Engineer: The target is bacterial holo-[acyl-carrier-protein] synthase: MIVGVGVDVVDVPRFRAQLERTPALRARLFTEDERDLPLRSLAARFAAKEAIAKAMGAPPGMMWHHCWIPRPDHGDGRPTVHLTGTVQAQAEALGITHWHLSLSHDGDVATAYVVAERRAAEEESA

The starting binder is a nanobody, numbered sequentially along its chain: QVQLQESGGGLVQAGGSLRLSCAASGSDIEFYQMGWYRQAPGKLRELVAAIMISGGTNYADSVKGRFTISRDNAKNTVYLQMNSLKAEDTAVYYCNASEGDYETPKIYWGQGTQVTVSS

The predicted pose of the binder on its target:
Amino acid sequence: MIVGVGVDVVDVPRFRAQLERTPALRARLFTEDERDLPLRSLAARFAAKEAIAKAMGAPPGMMWHHCWIPRPDHGDGRPTVHLTGTVQAQAEALGITHWHLSLSHDGDVATAYVVAERRAAEEESA
Amino acid sequence: QVQLQESGGGLVQAGGSLRLSCAASGSDIEFYQMGWYRQAPGKLRELVAAIMISGGTNYADSVKGRFTISRDNAKNTVYLQMNSLKAEDTAVYYCNASEGDYETPKIYWGQGTQVTVSS
Repeated sequence: MIVGVGVDVVDVPRFRAQLERTPALRARLFTEDERDLPLRSLAARFAAKEAIAKAMGAPPGMMWHHCWIPRPDHGDGRPTVHLTGTVQAQAEALGITHWHLSLSHDGDVATAYVVAERRAAEEESA
Repeated sequence: QVQLQESGGGLVQAGGSLRLSCAASGSDIEFYQMGWYRQAPGKLRELVAAIMISGGTNYADSVKGRFTISRDNAKNTVYLQMNSLKAEDTAVYYCNASEGDYETPKIYWGQGTQVTVSS
């Protein structure tokens, strides 16, 4: 069952300007696993974190380090959503069991689409 | 550290419009998720609209298509345009600013502004 859907679009030049104006922002938004990624990859991950928040109803005070999208182990690997702490607790309160994420960037735009899913326990029985 | 002051509330007839403003001081709102919440007597405070740092928006189902949240970072102000107002929109409206800090999240609230929609 789909619990929520989120989409977010980030203007990459604007995002670059935000990071330049506020050097601490990179560390605020991104975990150590994410921080050294190229700018377009960071913009896509920022879009992903915002899309995840939207899928959960935009709760206030979302801790950006409790949600991350690490670099895939392989160049063709799918990005995955990793949650902990307050963000994981919110997802559990909403009954979310699975996340589906797609990232894209082209030209000056980075985009993320997110689907939050609740799979019934009976789908897991063998 | 952020101080929020709402204005623009009042009495309006059903079907009418109001624009709420939330002026911020003490920090730049560019780096905050901003939102509007409302609370009617005897009810829990509920989210009305949120605007993310990226500029993306989220709305309660009851206000979609009628309300629009926006921000003006240069004026350090967040707005809520409320159209096609209904009696059930009557509430105290609160501005909210929040940031996800690495160590502790910080959440700030305004004092609220009354909106009353007459039938």

Analyst: All the structures and effects we discuss are computed by prediction, not measured.

Engineer: The first mutant is Glu30 to Ser, in the binder's CDR1. State how this substitution alters the interaction with the target.

Analyst: The predicted interaction is diminished. Serine removes a negative charge, but neither version has a dependable placement on the target, so I can't tie the loss to a contact. The starting design remains the reference.

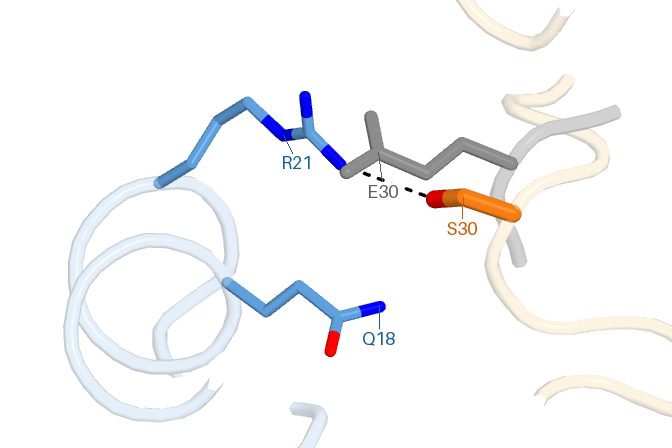
Glu30 to Ser near target Gln18 and Arg21, with the old side chain gray, the new one orange and target residues blue. Each close-up shows one of several predicted models, with close polar atoms joined by dashes; the text follows the consensus of the predictions, so the two can differ.

Engineer: Does Ile107 to Arg, in CDR3, strengthen the binder's hold?

Analyst: No, predicted binding gets weaker. A branched hydrocarbon becomes a long, charged side chain, but the pose is uncertain with either, leaving the cause open.

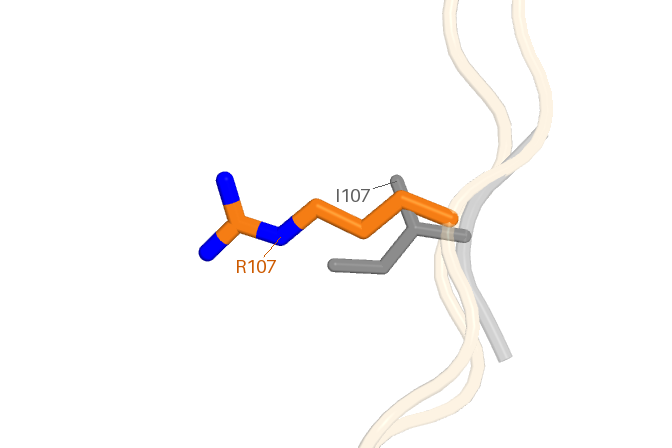
Ile107 to Arg, with the old binder laid onto the new pose and no target residue close enough to draw.

Engineer: In short, what is the expected effect of Gly56 to Gln, in CDR2?

Analyst: It is expected to diminish binding. Glutamine adds bulk and limits the backbone shapes available to glycine, though without a reliable pose I can't say whether either matters.

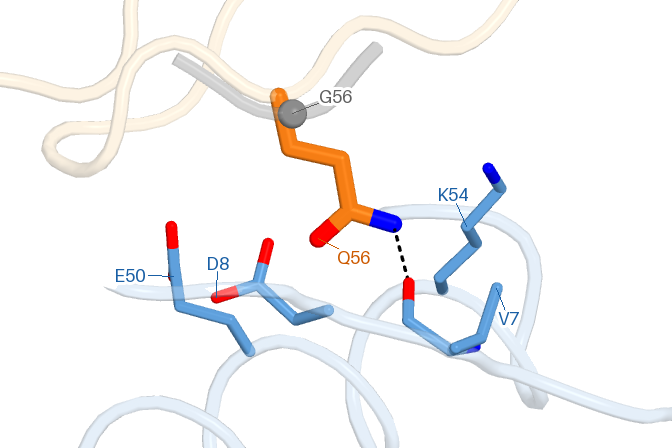
Gly56 to Gln beside target Val7, Asp8, Glu50 and Lys54.

Engineer: Would Ser98 to Leu, in CDR3, hurt how the binder sticks?

Analyst: Yes, it's predicted to hurt. A small hydroxyl side chain gives way to a larger, greasy one, and the binder's position stays unresolved.

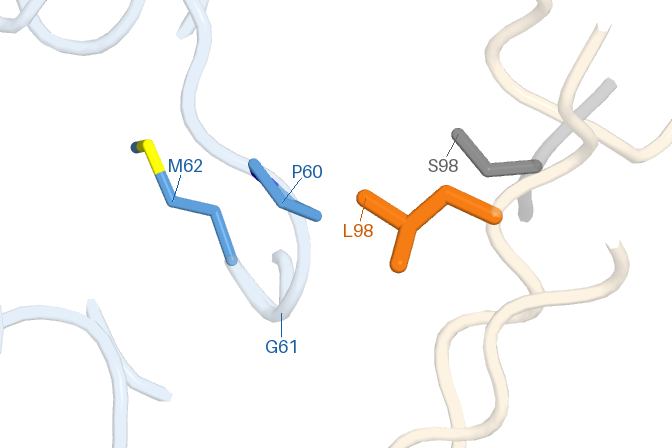
Ser98 to Leu beside target Pro60, Gly61 and Met62.

Engineer: What happens if we go with Gly56 to Glu?

Analyst: Modelled binding gets weaker, again with no trustworthy pose. Neutral glutamine also loses here, so charge alone is unlikely to be the reason.

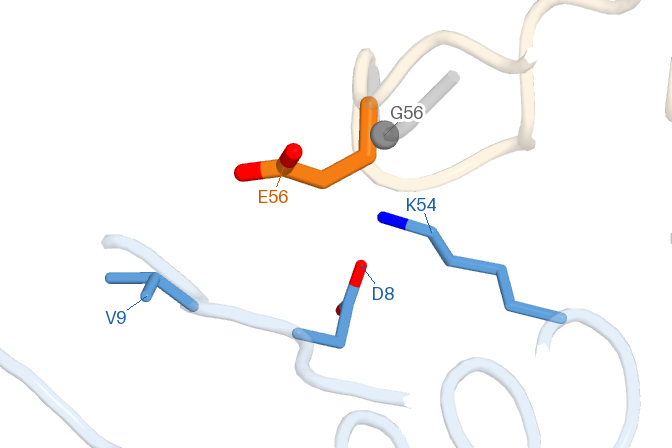
Gly56 to Glu beside target Asp8, Val9 and Lys54.

Engineer: How does Ser98 to His alter the interaction?

Analyst: The computed interaction is diminished, and the placement is still uncertain. Histidine can form hydrogen bonds, yet it loses as leucine does, which may point to size. The reference is still the starting design.

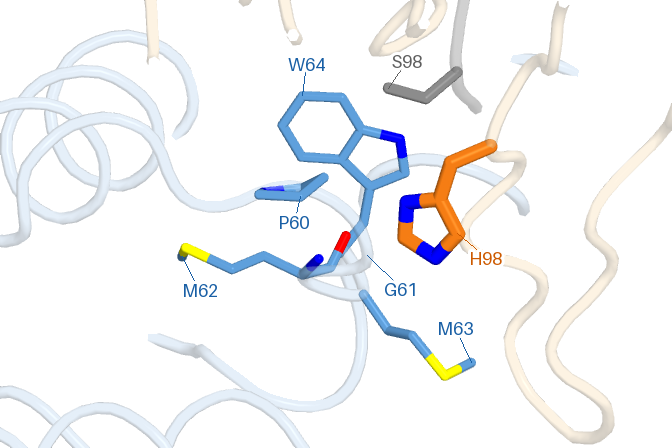
Ser98 to His beside the target stretch from Pro60 to Trp64.

Engineer: Does Asn58 to Phe, in CDR2, strengthen binding?

Analyst: Yes, predicted binding is much stronger, and the binder now takes a well-defined pose. Phe58 lies against the target's helical Lys54 and the following loop residues Gly57 and Ala58. A flat, nonpolar ring probably suits the lysine's hydrocarbon stem and the open surface left by two tiny residues. This mutant becomes the reference.

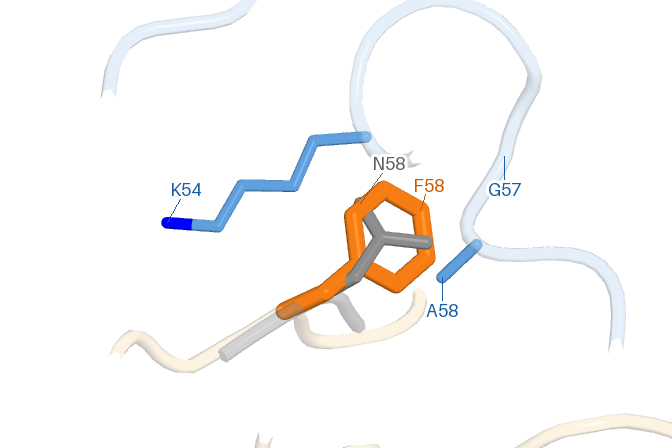
Asn58 to Phe beside target Lys54, Gly57 and Ala58.

Engineer: In that reference, the binder's Gly56 just grazes target Asp8 and Lys54. What is the expected effect of Gly56 to Asp?

Analyst: It is expected to diminish binding sharply. Asp56 gains a salt bridge with target Lys54 and a hydrogen bond to the backbone of target Val9, but it also presses against target Asp8, a like charge. Repulsion may contribute, although the losses with all three replacements suggest a broader need for glycine's small size or flexibility.

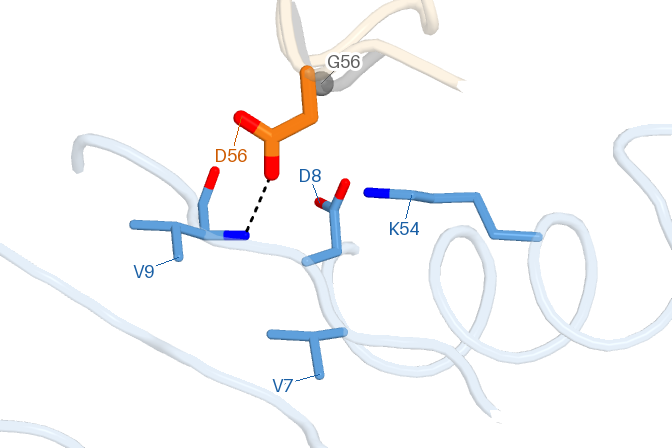
Gly56 to Asp beside target Val7, Asp8, Val9 and Lys54.

Engineer: The binder's Ser98 rests on target Pro60 and hydrogen bonds to the backbone of target Gly61. Would Ser98 to Thr hurt?

Analyst: Yes, it's predicted to hurt a great deal, and the pose becomes unreliable. Threonine keeps the hydroxyl and adds only a methyl group. I infer that there is very little room against this target loop, even for a conservative substitution.

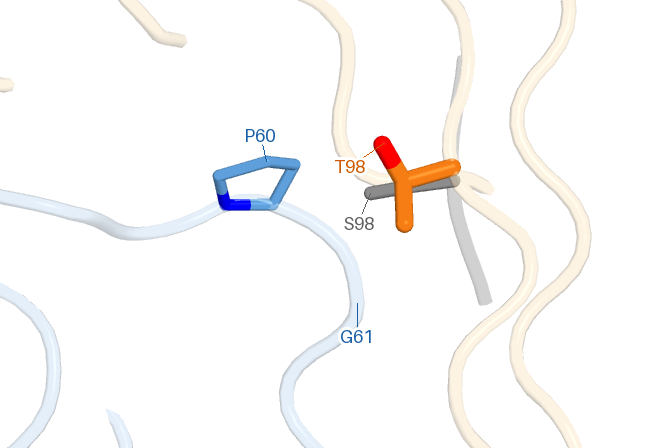
Ser98 to Thr beside target Pro60 and Gly61.

Engineer: Next door in CDR3, Glu99 forms a salt bridge with Arg28 on a target helix. What happens with Glu99 to Tyr?

Analyst: Predicted binding improves. The salt bridge goes, and Tyr99 leans on Arg28 instead. Aromatic rings pair well with arginine's flat, charged end and its stem, which may be worth more here than a charge pair competing with water. Tyr99 joins Phe58 in the reference.

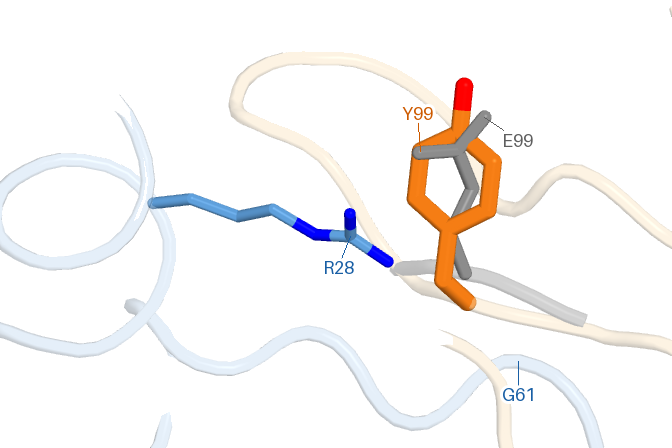
Glu99 to Tyr beside target Arg28 and Gly61.

Engineer: In CDR2, Ser54 hydrogen bonds to target Asp8 and Glu50 and sits against Phe46 and Glu50. Its backbone also bonds to Glu50. State how Ser54 to His alters the interaction.

Analyst: The modelled interaction is greatly diminished. His54 still bonds to both acids and adds contact with target Val10, but its backbone no longer bonds to Glu50. The larger ring probably keeps the CDR2 backbone from seating as closely, at a cost the extra contact doesn't repay.

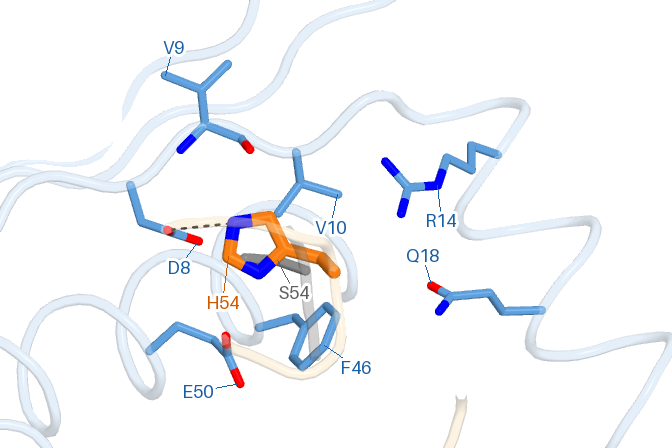
Ser54 to His among target residues including Asp8, Val10, Phe46 and Glu50.

Engineer: Back to the binder's Ser98, with its contacts to target Pro60 and Gly61. Does Ser98 to Pro strengthen the hold?

Analyst: No, predicted binding gets far weaker. Pro98 touches target Ala58 instead, and its backbone bonds to the backbones of Gly61 and Met62.

Other contacts shift too. The binder's Gln33 trades its bonds to the target's Ala58 and Pro59 backbone for one to Glu50. Binder Tyr37 gains contacts with target Ala58 and Pro60, while binder Phe31 leaves target Leu25. Proline's rigid ring seems not to fit where serine does, forcing a less favorable arrangement.

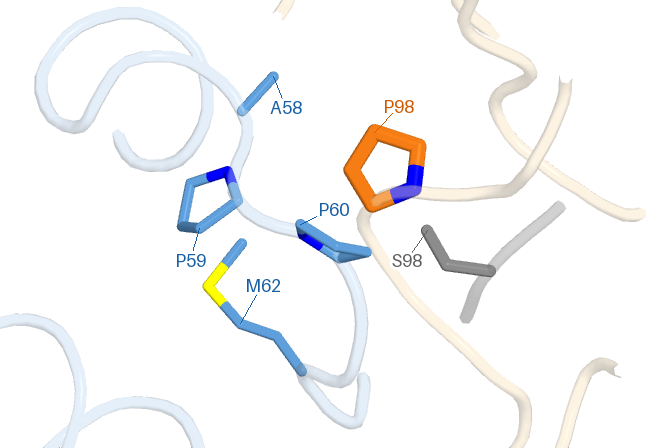
Ser98 to Pro beside target Ala58, Pro59, Pro60 and Met62, with the old binder laid onto the new pose.

Engineer: From the same serine, what should we expect of Ser98 to Met?

Analyst: Binding is expected to fall steeply, and the pose is no longer dependable. Even a flexible, unbranched side chain fails to replace serine. Taken with leucine, histidine, threonine and proline, this suggests a tight spot that suits a small hydrogen bonding group. The reference keeps Ser98.

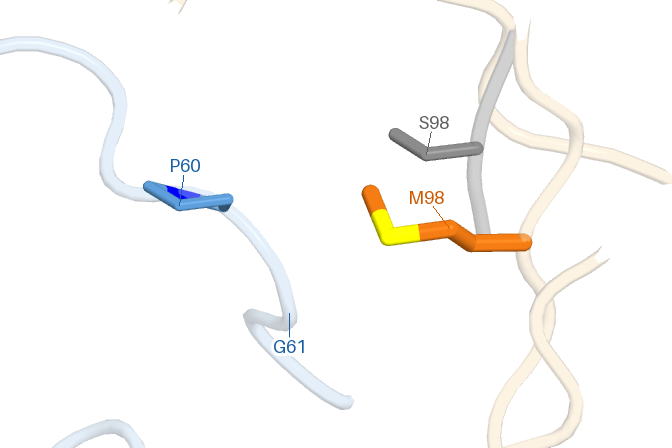
Ser98 to Met beside target Pro60 and Gly61.

Engineer: In CDR1, Phe31 contacts target Thr22 and Leu25, and its backbone hydrogen bonds to target Arg28. Would Phe31 to Val hurt?

Analyst: No, it should help, according to the prediction. Val31 keeps both packing partners, though the backbone bond to Arg28 disappears. A compact nonpolar side chain may fit this patch more easily, but the contacts alone don't explain the gain. The reference now carries Val31, Phe58 and Tyr99.

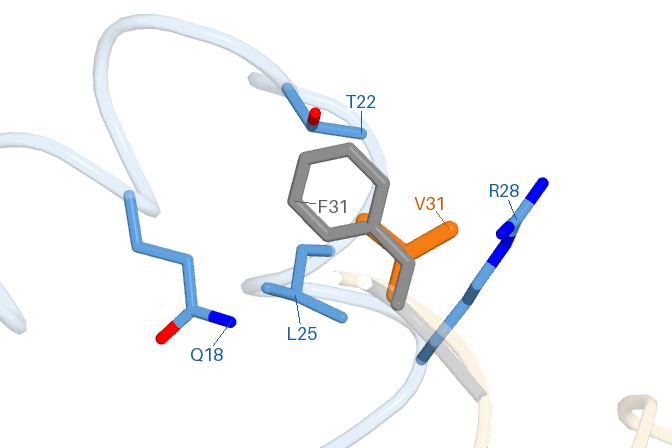
Phe31 to Val beside target Gln18, Thr22, Leu25 and Arg28.

Engineer: The binder's Phe58 covers target Lys54, Gly57 and Ala58. What happens with Phe58 to Arg?

Analyst: Computed binding gets much weaker. Arg58 still touches Lys54 and Gly57 and adds a hydrogen bond to the Lys54 backbone, but it loses target Ala58. It also brings a positive charge near a lysine. Since asparagine fares poorly here too, the patch probably prefers a broad nonpolar face to polar groups.

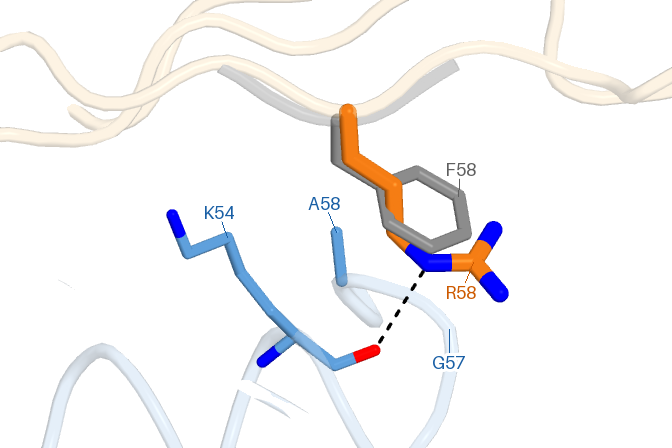
Phe58 to Arg beside target Lys54, Gly57 and Ala58.

Engineer: In CDR3, Gly100 makes a backbone-to-backbone hydrogen bond with target Met62. How does Gly100 to Met alter the interaction?

Analyst: The predicted interaction is diminished. Met100 spreads over target Gly61, Met62, Met63 and Trp64. Elsewhere, binder Tyr37 gains contact with target Pro60, and binder Ile107 with target Gly61. The backbone bond to Met62 is lost, however. Glycine likely lets the two main chains approach closely, and the added packing doesn't compensate.

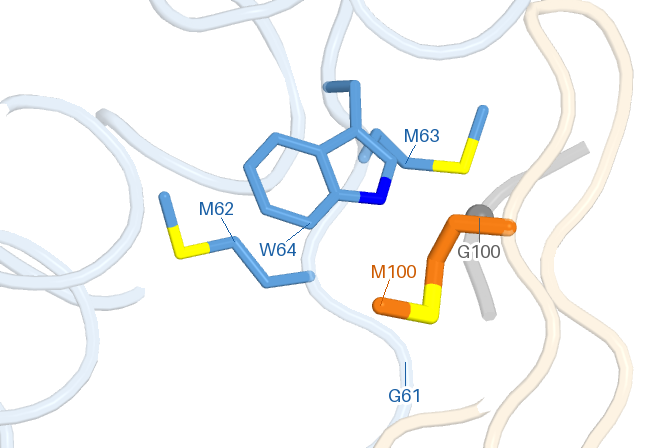
Gly100 to Met beside target Gly61, Met62, Met63 and Trp64.

Engineer: Which design is best overall?

Analyst: The reference with Phe31 to Val, Asn58 to Phe and Glu99 to Tyr. It has a confidently modelled interface and is predicted to bind far better than the start. Its sequence is: QVQLQESGGGLVQAGGSLRLSCAASGSDIEVYQMGWYRQAPGKLRELVAAIMISGGTFYADSVKGRFTISRDNAKNTVYLQMNSLKAEDTAVYYCNASYGDYETPKIYWGQGTQVTVSS

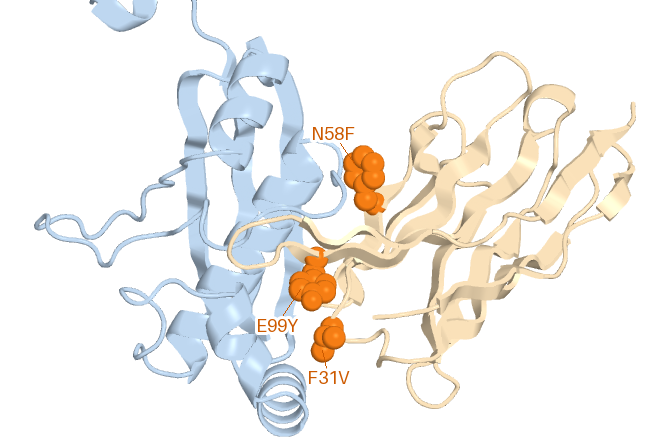
The whole final complex, with the target pale blue, the binder pale orange and the side chains that differ from the start as orange spheres.

Engineer: So what does this target want from a binder?

Analyst: The predictions favor nonpolar or aromatic side chains at three binder positions. Phe58, the largest gain, covers target Lys54, Gly57 and Ala58. Tyr99 lies on target Arg28, and the compact Val31 meets target Thr22 and Leu25.

They also favor small residues where the chains come close. Ser54 bonds to target Asp8 and Glu50, with Gly56 nearby. Ser98 and Gly100 bond to the target backbone at Gly61 and Met62.

Other modelled contacts support these. Binder Glu30 forms a salt bridge with target Arg21, and binder Ile107 rests on target Pro60, which may explain why replacing either loses ground in the starting design. Untested by substitution, binder Gln33 bonds to the backbone of target Ala58 and Pro59, while Met52 and Ile53 cover target Phe46, Glu50, Lys54 and Trp64. Binder Tyr102 touches target Ala27 and His65, and Pro105 touches target Gly61 and Met63.

The predictions argue against extra bulk at binder positions 54, 56, 98 and 100, proline at 98, and asparagine or arginine at 58. They favor preserving close backbone hydrogen bonds at 54 and 100 over adding side-chain contacts there.